# Side-chain substitutions in a minibinder against a bacterial MmcQ-like protein

The target is a bacterial MmcQ-like protein.

Target sequence: MNIEELRDYCISKHLSTEETPFGPDTLVFKVLGKVFLLVGLDQVDQLTFNVKCDPEYAVELREKYEHTVLPGYHMNKKHWNTVHANRQLPDQKLKELIDHSFDLVVQSLPKKEREKIQN

Starting binder sequence: MREEARRLKRRIRRALRRVRNEEDREYLRALGDLTDEQLIFLMENDIVDVEALERLLREIERQ

The two are predicted to dock like this:
């Protein structure tokens, strides 16, 4: 998965927005004001992105995909993974990890906010 | 949360003068370079582990 495909998938999610709160080198994707994905644009050799994850599932993913799913770099390592977009994971699995992050963030929203997404 | 972010940034700036570990220095510098709003944004989204950060700061303050 390249940066254009990653961007297109993230923005295709319902009520998602793309922002650059830290300047032009970092894209932040939010749903109803909460972050579900961050990606650095200044990566030369390989694309990584950061997603929220259930803490127990995060540990499982890191063990199974030891060099591809890593603890969030300079982030809350309990809740955030750093994922390599171009190593061993097929695009479908990458999309599942993005969906997982999106869903966790939506579940953390107040009921009124959640209802906007579900109709 | 503004006051909390301001207090953390003051502690971070003070800790940067004493921190010895290079990885910890890079982390603290990155946080210290943020605006109050940017740090609040990271805290509100659980991107910064505030408990771990406070533990690190206390360790540096004790040395």
């Amino acid at each position: 998965m390249n940066i254009e495909e990653l961007r297109d998938y993230c923005i295709s999610k319902h009520l998602s927005t793309e922002e650059t709160p830290f300047g032009p080198d970092t894209l932040v994707f939010k749903v109803l004001g909460k972050v579900f994905l961050l990606v650095g644009l200044d990566q030369v050799d390989q694309l990584t992105f950061n997603v929220k994850c259930d803490p127990e599932y995060a540990v499982e993913l890191r063990e199974k995909y030891e060099h591809t799913v890593l603890p969030g770099y300079h982030m809350n390592k309990k809740h955030w993974n750093t994922v390599h977009a171009n190593r061993q994971l097929p695009d479908q699995k990458l999309k599942e990890l993005i969906d997982h992050s999106f869903d966790l963030v939506v579940q953390s929203l107040p009921k009124k906010e959640r209802e906007k997404i579900q109709n | 949360m503004r006051e909390e972010a301001r207090r953390l940034k003051r502690r971070i700036r003070r800790a940067l003068r004493r921190v010895r570990n290079e990885e910890d220095r890079e982390y603290l510098r990155a946080l210290g370079d943020l605006t109050d709003e940017q740090l609040i944004f990271l805290m509100e989204n659980d991107i910064v582990d505030v408990e771990a950060l406070e533990r690190l700061l206390r360790e540096i303050e004790r040395q």

All structures and outcomes here are computed rather than measured, each effect coming from a comparison of predicted interfaces.

## 1. Binder positions 34, 38 and 41

The first variant has alanine in place of Leu34, valine in place of Gln38 and aspartate in place of Phe41. All three original residues touch the target's Phe22. Gln38 also hydrogen-bonds to the backbone of target Pro21, while Phe41 reaches target Pro21, Val28, Lys30 and Val35.

Where these substitutions are made, predicted affinity drops, and the starting binder remains the parent sequence. No reliable binding pose emerges. Trimming side chains and adding charge at a largely nonpolar patch may both contribute.

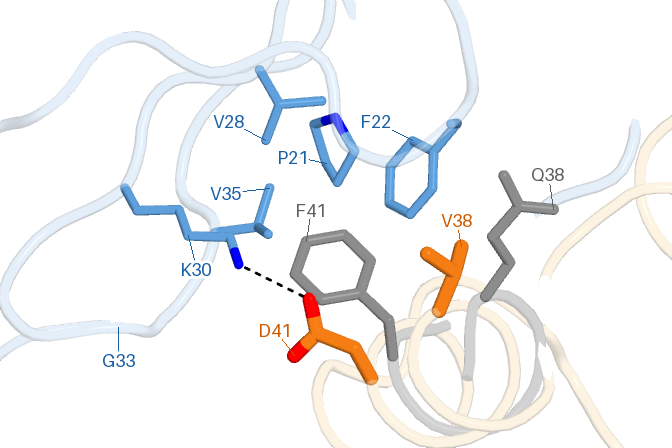
Aspartate in place of Phe41 and valine in place of Gln38, with old side chains gray, new ones orange and target residues, including Pro21, Phe22 and Val35, blue. The close-ups each come from a single predicted structure, whose polar contacts are dashed; the discussion ignores those that don't recur across predictions.

## 2. Binder positions 38, 46 and 47

Methionine stands in place of Gln38, glutamine in place of Asp46 and tryptophan in place of Ile47. Gln38 meets target Pro21 and Phe22. Asp46 forms a salt bridge with target Lys52 and backbone hydrogen bonds to Asn76 and Trp80, while Ile47 nestles among target Val35, Leu38, Met75 and Trp80.

This binder underperforms the parent sequence in prediction, and its placement is uncertain. Tryptophan may be too large for the space isoleucine fills.

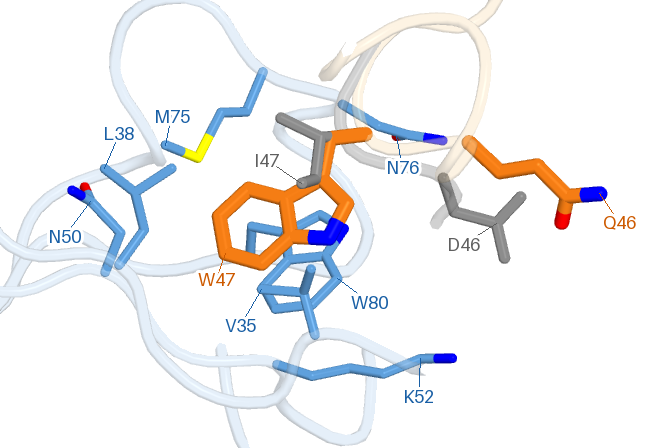
Tryptophan in place of Ile47 and glutamine in place of Asp46, with target Leu38, Lys52, Met75 and Trp80.

## 3. Binder positions 41, 48 and 49

This variant puts glutamate in place of Phe41, phenylalanine in place of Val48 and leucine in place of Asp49. Phe41 covers the patch around target Phe22, whereas Val48 grazes target Asn76 and Asp49 rests against it.

The substitutions appear to impair predicted binding severely, leaving no dependable pose. As in variant 1, a carboxylate facing nonpolar surface is a plausible cause.

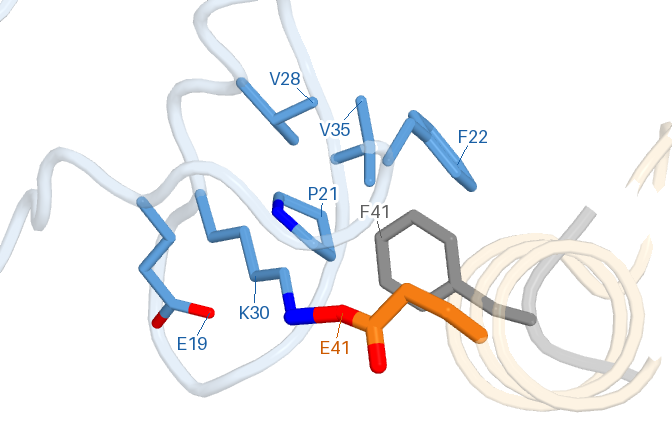
Glutamate in place of Phe41, with target Glu19, Pro21, Phe22 and Val28.

## 4. Binder positions 38 and 49

Threonine is put in place of Gln38, which bonds to the backbone of target Pro21, and glutamate in place of Asp49, which touches target Asn76.

With this pair, modelled affinity falls and the binder's position becomes unclear. Threonine may be too short to preserve glutamine's hydrogen bond, although the longer acid could also matter.

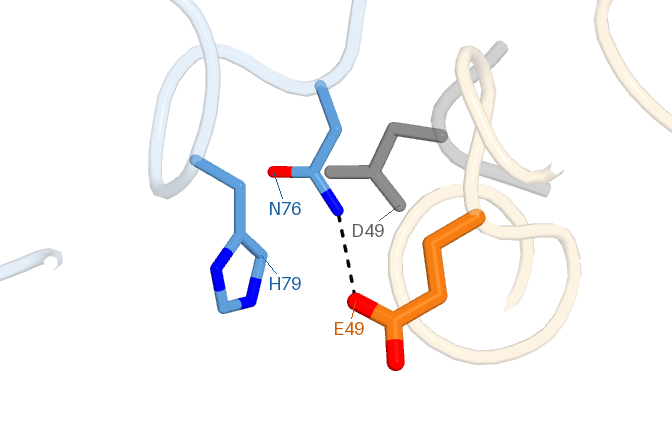
Glutamate in place of Asp49, with target Asn76 and His79.

## 5. Binder positions 26, 44, 45 and 46

The binder takes phenylalanine in place of Glu26, serine in place of Glu44, threonine in place of Asn45 and methionine in place of Asp46. The glutamates only brush target His74 and Lys34, respectively. Asn45 hydrogen-bonds to the backbone of target Val35, and Asp46 pairs with target Lys52.

The variant is predicted to bind less well than the parent sequence. Its contacts cannot be read reliably, but disturbing the polar pair at 45 and 46 is a likely cost.

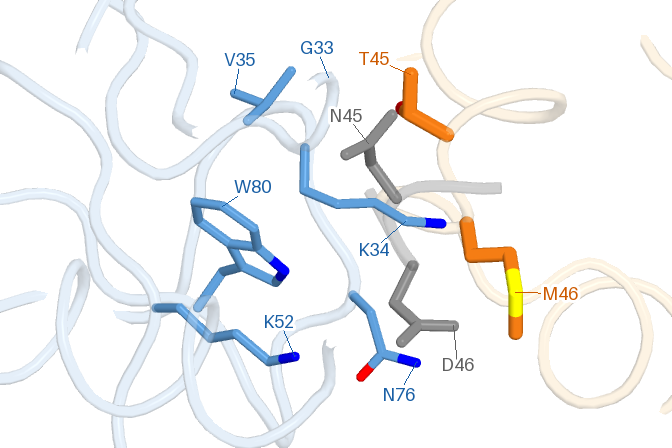
Threonine in place of Asn45 and methionine in place of Asp46, with target Val35, Lys52, Asn76 and Trp80.

## 6. Binder positions 34, 38 and 45

Isoleucine stands in place of Leu34, and tryptophan in place of both Gln38 and Asn45. Leu34 leans on target Phe22, while the two amides bond to the target backbone at Pro21 and Val35.

These changes appear to weaken computed binding, and no convincing complex forms. Bulky indole rings probably cannot reproduce the hydrogen-bond geometry of the smaller amides.

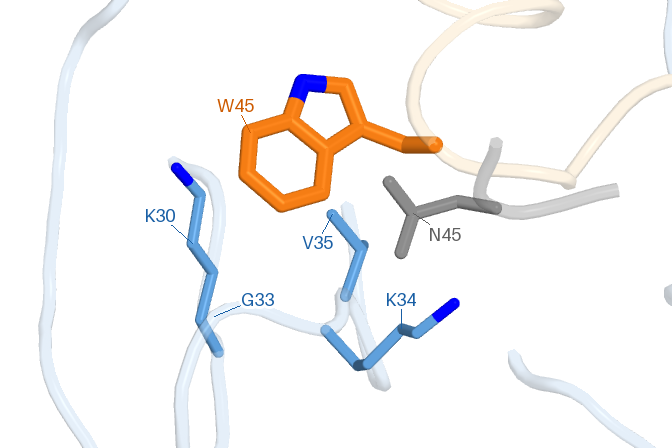
Tryptophan in place of Asn45, with target Lys30, Gly33, Lys34 and Val35.

## 7. Binder positions 34 and 41

This variant has phenylalanine in place of Leu34 and tryptophan in place of Phe41. Both original side chains lie against target Phe22.

Where both are enlarged, expected affinity declines and the pose is unresolved. Since both positions stay hydrophobic, the difficulty is probably one of size or shape.

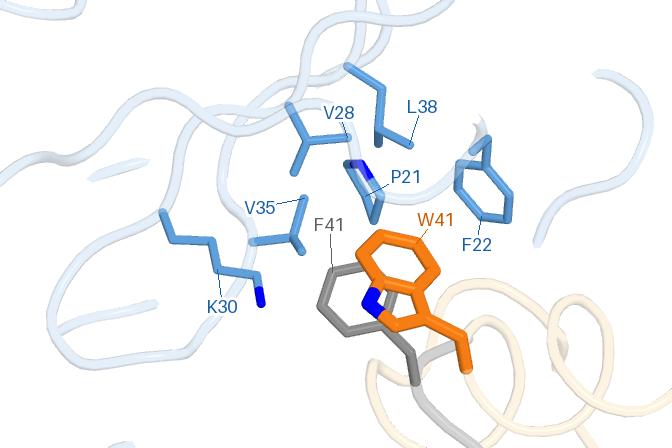
Tryptophan in place of Phe41, with target Pro21, Phe22, Val28 and Val35.

## 8. Binder positions 30, 41 and 43

Histidine is put in place of Ala30, isoleucine in place of Phe41 and valine in place of Met43. Of these, only Phe41 has steady target contacts, with Pro21, Phe22, Val28, Lys30 and Val35.

The binder bearing these substitutions outperforms the parent sequence in prediction, and all three are carried forward. Ile41 touches just target Pro21 and Phe22, while His30 and Val43 make no lasting contact. Binder Asn45 gains a backbone hydrogen bond to target Trp80, and binder Ile47 loses touch with target Val35. A compact nonpolar residue at 41 may seat the helix better, though its effect is not isolated.

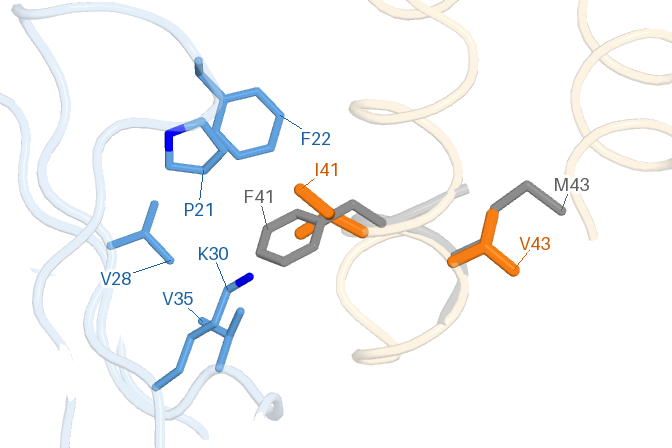
Isoleucine in place of Phe41 and valine in place of Met43, with target Pro21, Phe22, Val28 and Val35.

## 9. Binder positions 3, 37, 51 and 58

The variant carries arginine in place of Glu3, aspartate in place of Glu37, proline in place of Glu51 and serine in place of Arg58. All are helical positions without persistent target contact.

Together they appear to improve predicted binding, and they join the parent sequence. The new residues do not engage the target either, so contacts leave this gain unexplained.

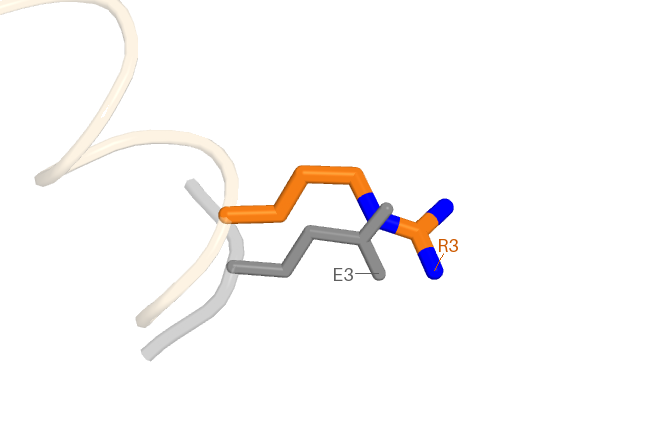
Arginine in place of Glu3, with no target residue near enough to show.

## 10. Binder positions 27, 34, 47 and 49

Threonine stands in place of both Tyr27 and Leu34, leucine in place of Ile47 and histidine in place of Asp49. On the target, Tyr27 touches His74, Leu34 touches Phe22, Ile47 fills the pocket of Leu38, Met75 and Trp80, and Asp49 meets Asn76.

With these substitutions, computed affinity falls. Leu47 and His49 keep their predecessors' contacts, but neither threonine holds on to the target. Lost packing against the His74 and Phe22 rings is the likeliest reason.

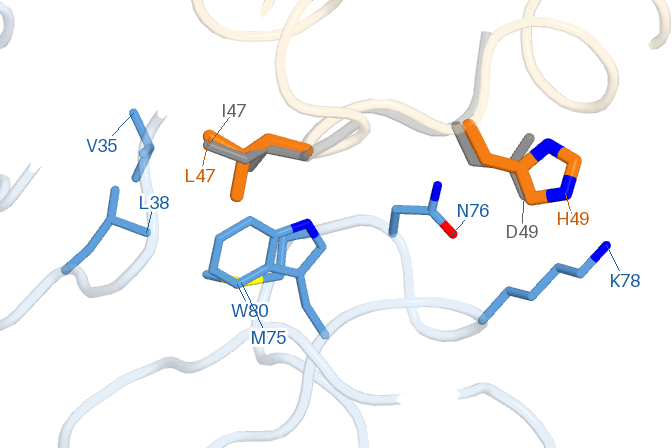
Leucine in place of Ile47 and histidine in place of Asp49, with target Leu38, Met75, Asn76 and Trp80.

## 11. Binder positions 38 and 46

Isoleucine is put in place of Gln38, the hydrogen-bond partner of target Pro21, and tyrosine in place of Asp46, the salt-bridge partner of target Lys52.

This binder is predicted to fall far short of the parent sequence and finds no trustworthy pose. Neither new side chain can supply the interaction it displaces, which may account for the loss.

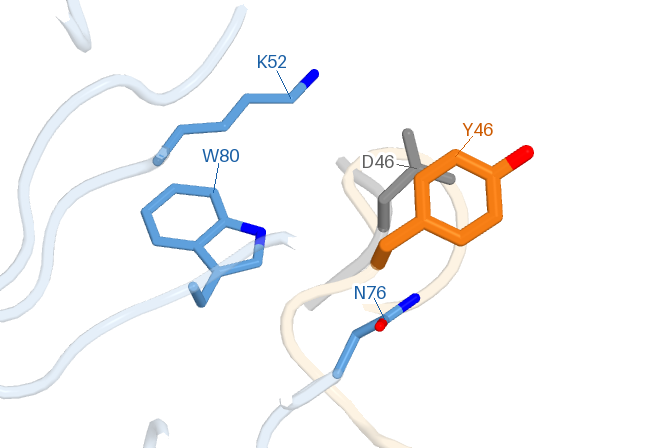
Tyrosine in place of Asp46, with target Lys52, Asn76 and Trp80.

## 12. Binder positions 44 and 47

The variant has aspartate in place of Glu44, which skims target Lys34, and leucine in place of Ile47, which lies among target Leu38, Met75 and Trp80.

The pair appears to leave predicted binding about the same and is not carried forward. Asp44 makes a backbone hydrogen bond to target Lys34. Leu47 keeps the pocket contacts and the backbone-to-backbone bond with target Asn76, suggesting that either aliphatic isomer fits.

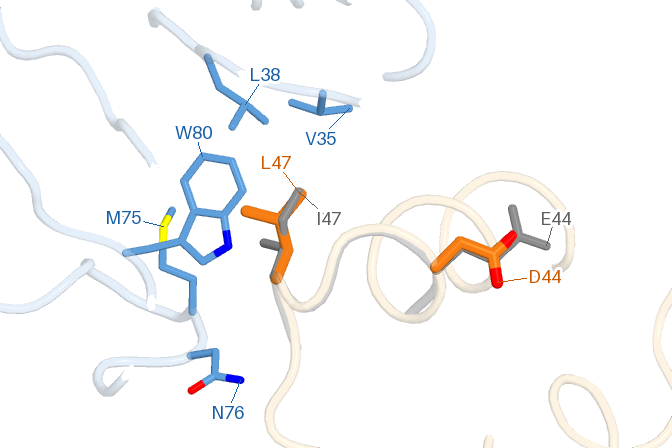
Leucine in place of Ile47 and aspartate in place of Glu44, with target Leu38, Met75, Asn76 and Trp80.

## 13. Binder positions 41, 44, 47 and 49

Tyrosine stands in place of Ile41, proline in place of Glu44, glutamate in place of Ile47 and leucine in place of Asp49. On the target, Ile41 meets Pro21 and Phe22, Glu44 grazes Lys34, Ile47 occupies the pocket and Asp49 touches Asn76.

Where these substitutions are made, modelled affinity drops steeply, with no settled pose. Burying a charge in the pocket is probably costly, and proline may distort the binder's third helix.

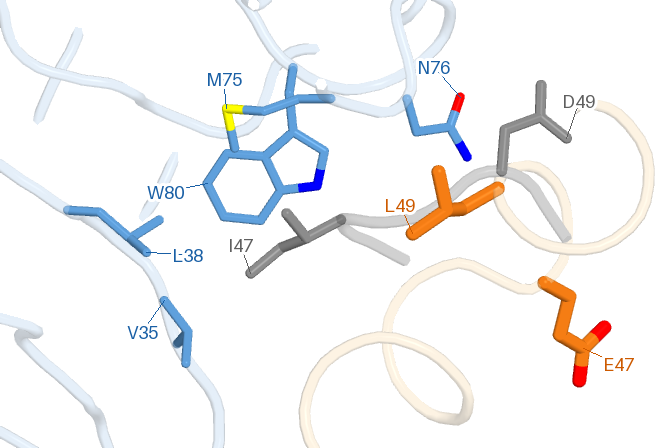
Glutamate in place of Ile47 and leucine in place of Asp49, overlaid on the parent's pose, with target Leu38, Met75, Asn76 and Trp80.

## 14. Binder positions 26, 41 and 45

The binder takes tyrosine in place of both Glu26 and Asn45, and leucine in place of Ile41. In the current parent, Glu26 hydrogen-bonds to target Tyr73 and touches His74, Ile41 rests on target Pro21 and Phe22, and Asn45 bonds to target Val35 and Trp80.

The variant greatly underperforms the parent sequence in prediction and cannot be placed reliably. As in variant 6, an aromatic ring at 45 may crowd the target strand.

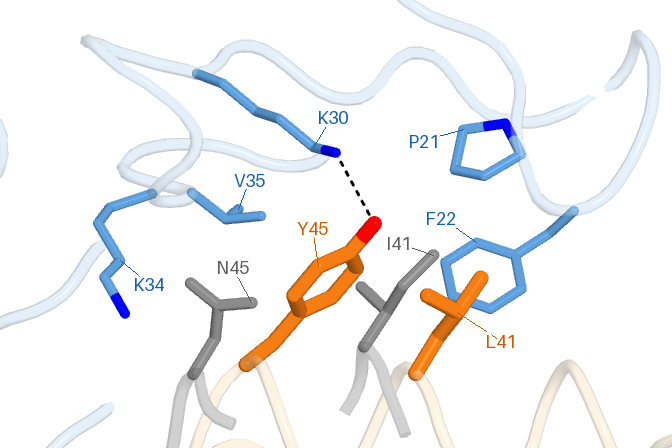
Tyrosine in place of Asn45 and leucine in place of Ile41, with target Pro21, Phe22, Lys34 and Val35.

## 15. Binder positions 27, 38 and 42

Histidine is put in place of Tyr27, leucine in place of Gln38 and methionine in place of Leu42. Tyr27 lies against target His74, the other two flank target Phe22, and Gln38 bonds to target Pro21.

The substitutions appear to impair computed binding greatly, leaving the geometry in doubt. Leucine cannot donate glutamine's side-chain hydrogen bond, and altered packing on both target rings may compound the loss.

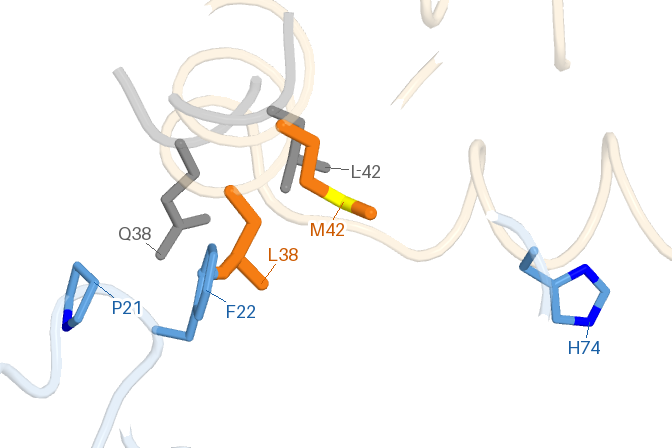
Leucine in place of Gln38 and methionine in place of Leu42, with target Pro21, Phe22 and His74.

## 16. Binder positions 45 and 46

This variant has isoleucine in place of Asn45 and tyrosine in place of Asp46. Between them, the original residues make polar contacts with target Val35, Lys52, Asn76 and Trp80.

With both replaced, predicted affinity plunges and no credible pose remains. Because nothing else changes, the loss traces to this pair, where short polar side chains seem to suit the junction of helix and loop.

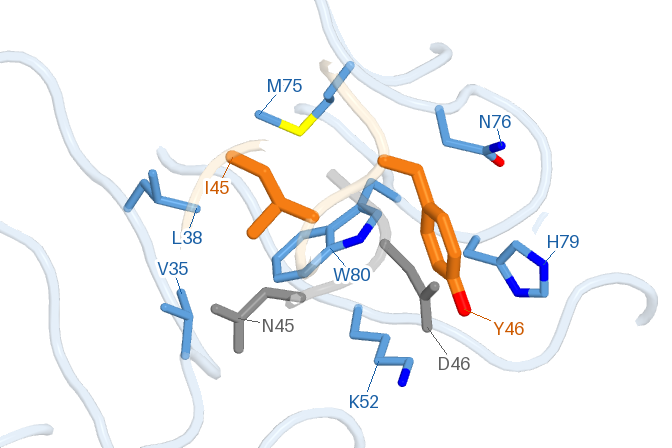
Isoleucine in place of Asn45 and tyrosine in place of Asp46, with target Val35, Lys52, Asn76 and Trp80.

## 17. Binder positions 5 and 49

Valine stands in place of Ala5, which has no steady partner on the target, and serine in place of Asp49, which rests against target Asn76.

This binder is predicted to outperform the parent sequence, and both substitutions are kept. Ser49 still touches target Asn76, Val5 makes no lasting contact, and binder Asn45 loses its backbone bond to target Trp80. A small, uncharged residue may sit more easily beside Asn76, but the contacts do not establish the cause.

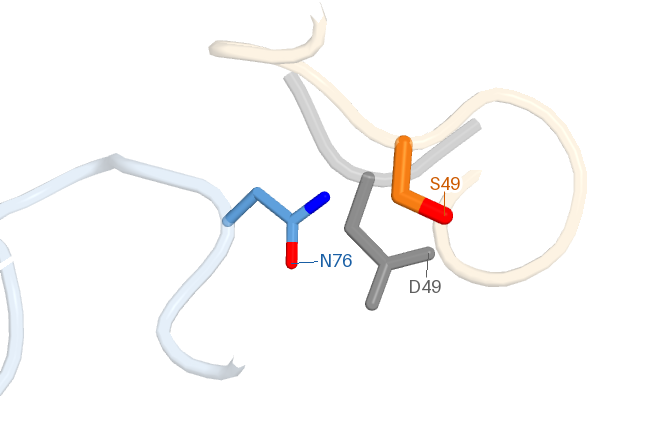
Serine in place of Asp49, with target Asn76.

## The resulting binder

Variant 17 is the best design overall. It combines the substitutions of variants 8, 9 and 17, has a confidently modelled interface and is predicted to bind far better than the starting binder.

Final sequence: MRREVRRLKRRIRRALRRVRNEEDREYLRHLGDLTDDQLIILVENDIVSVPALERLLSEIERQ

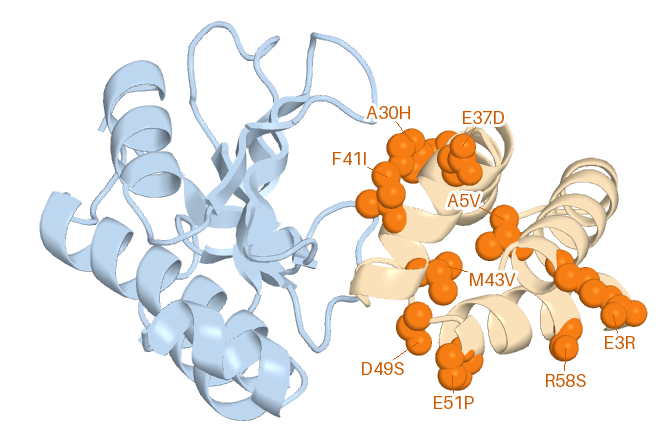
The whole final complex, with the target pale blue, the binder pale orange and side chains that differ from the start as orange spheres.

## What the target asks of a binder

Around target Pro21 and Phe22, the predictions favor medium-sized aliphatic side chains, as in binder Leu34, Ile41 and Leu42, with Gln38 bonding to the target backbone. The pocket of target Val35, Leu38, Met75 and Trp80 takes isoleucine, or apparently leucine, at binder position 47. Target His74 is met by the rings of binder Tyr27 and, in the final model, His30.

Short polar residues are favored at binder positions 45, 46 and 49. Asn45 bonds to the backbone of target Val35, Asp46 to target Asn76 and Trp80, and Ser49 lies against that same Asn76. The salt bridge to target Lys52 is absent from the final model, so the size and hydrogen bonding of Asp46 may matter as much as its charge.

Because substitutions come in groups, the cautions for single positions are inferences. The predictions disfavor acids at binder positions 41 and 47, large aromatic rings at 45 through 47, truncation at 27 and 34, and replacement of Gln38.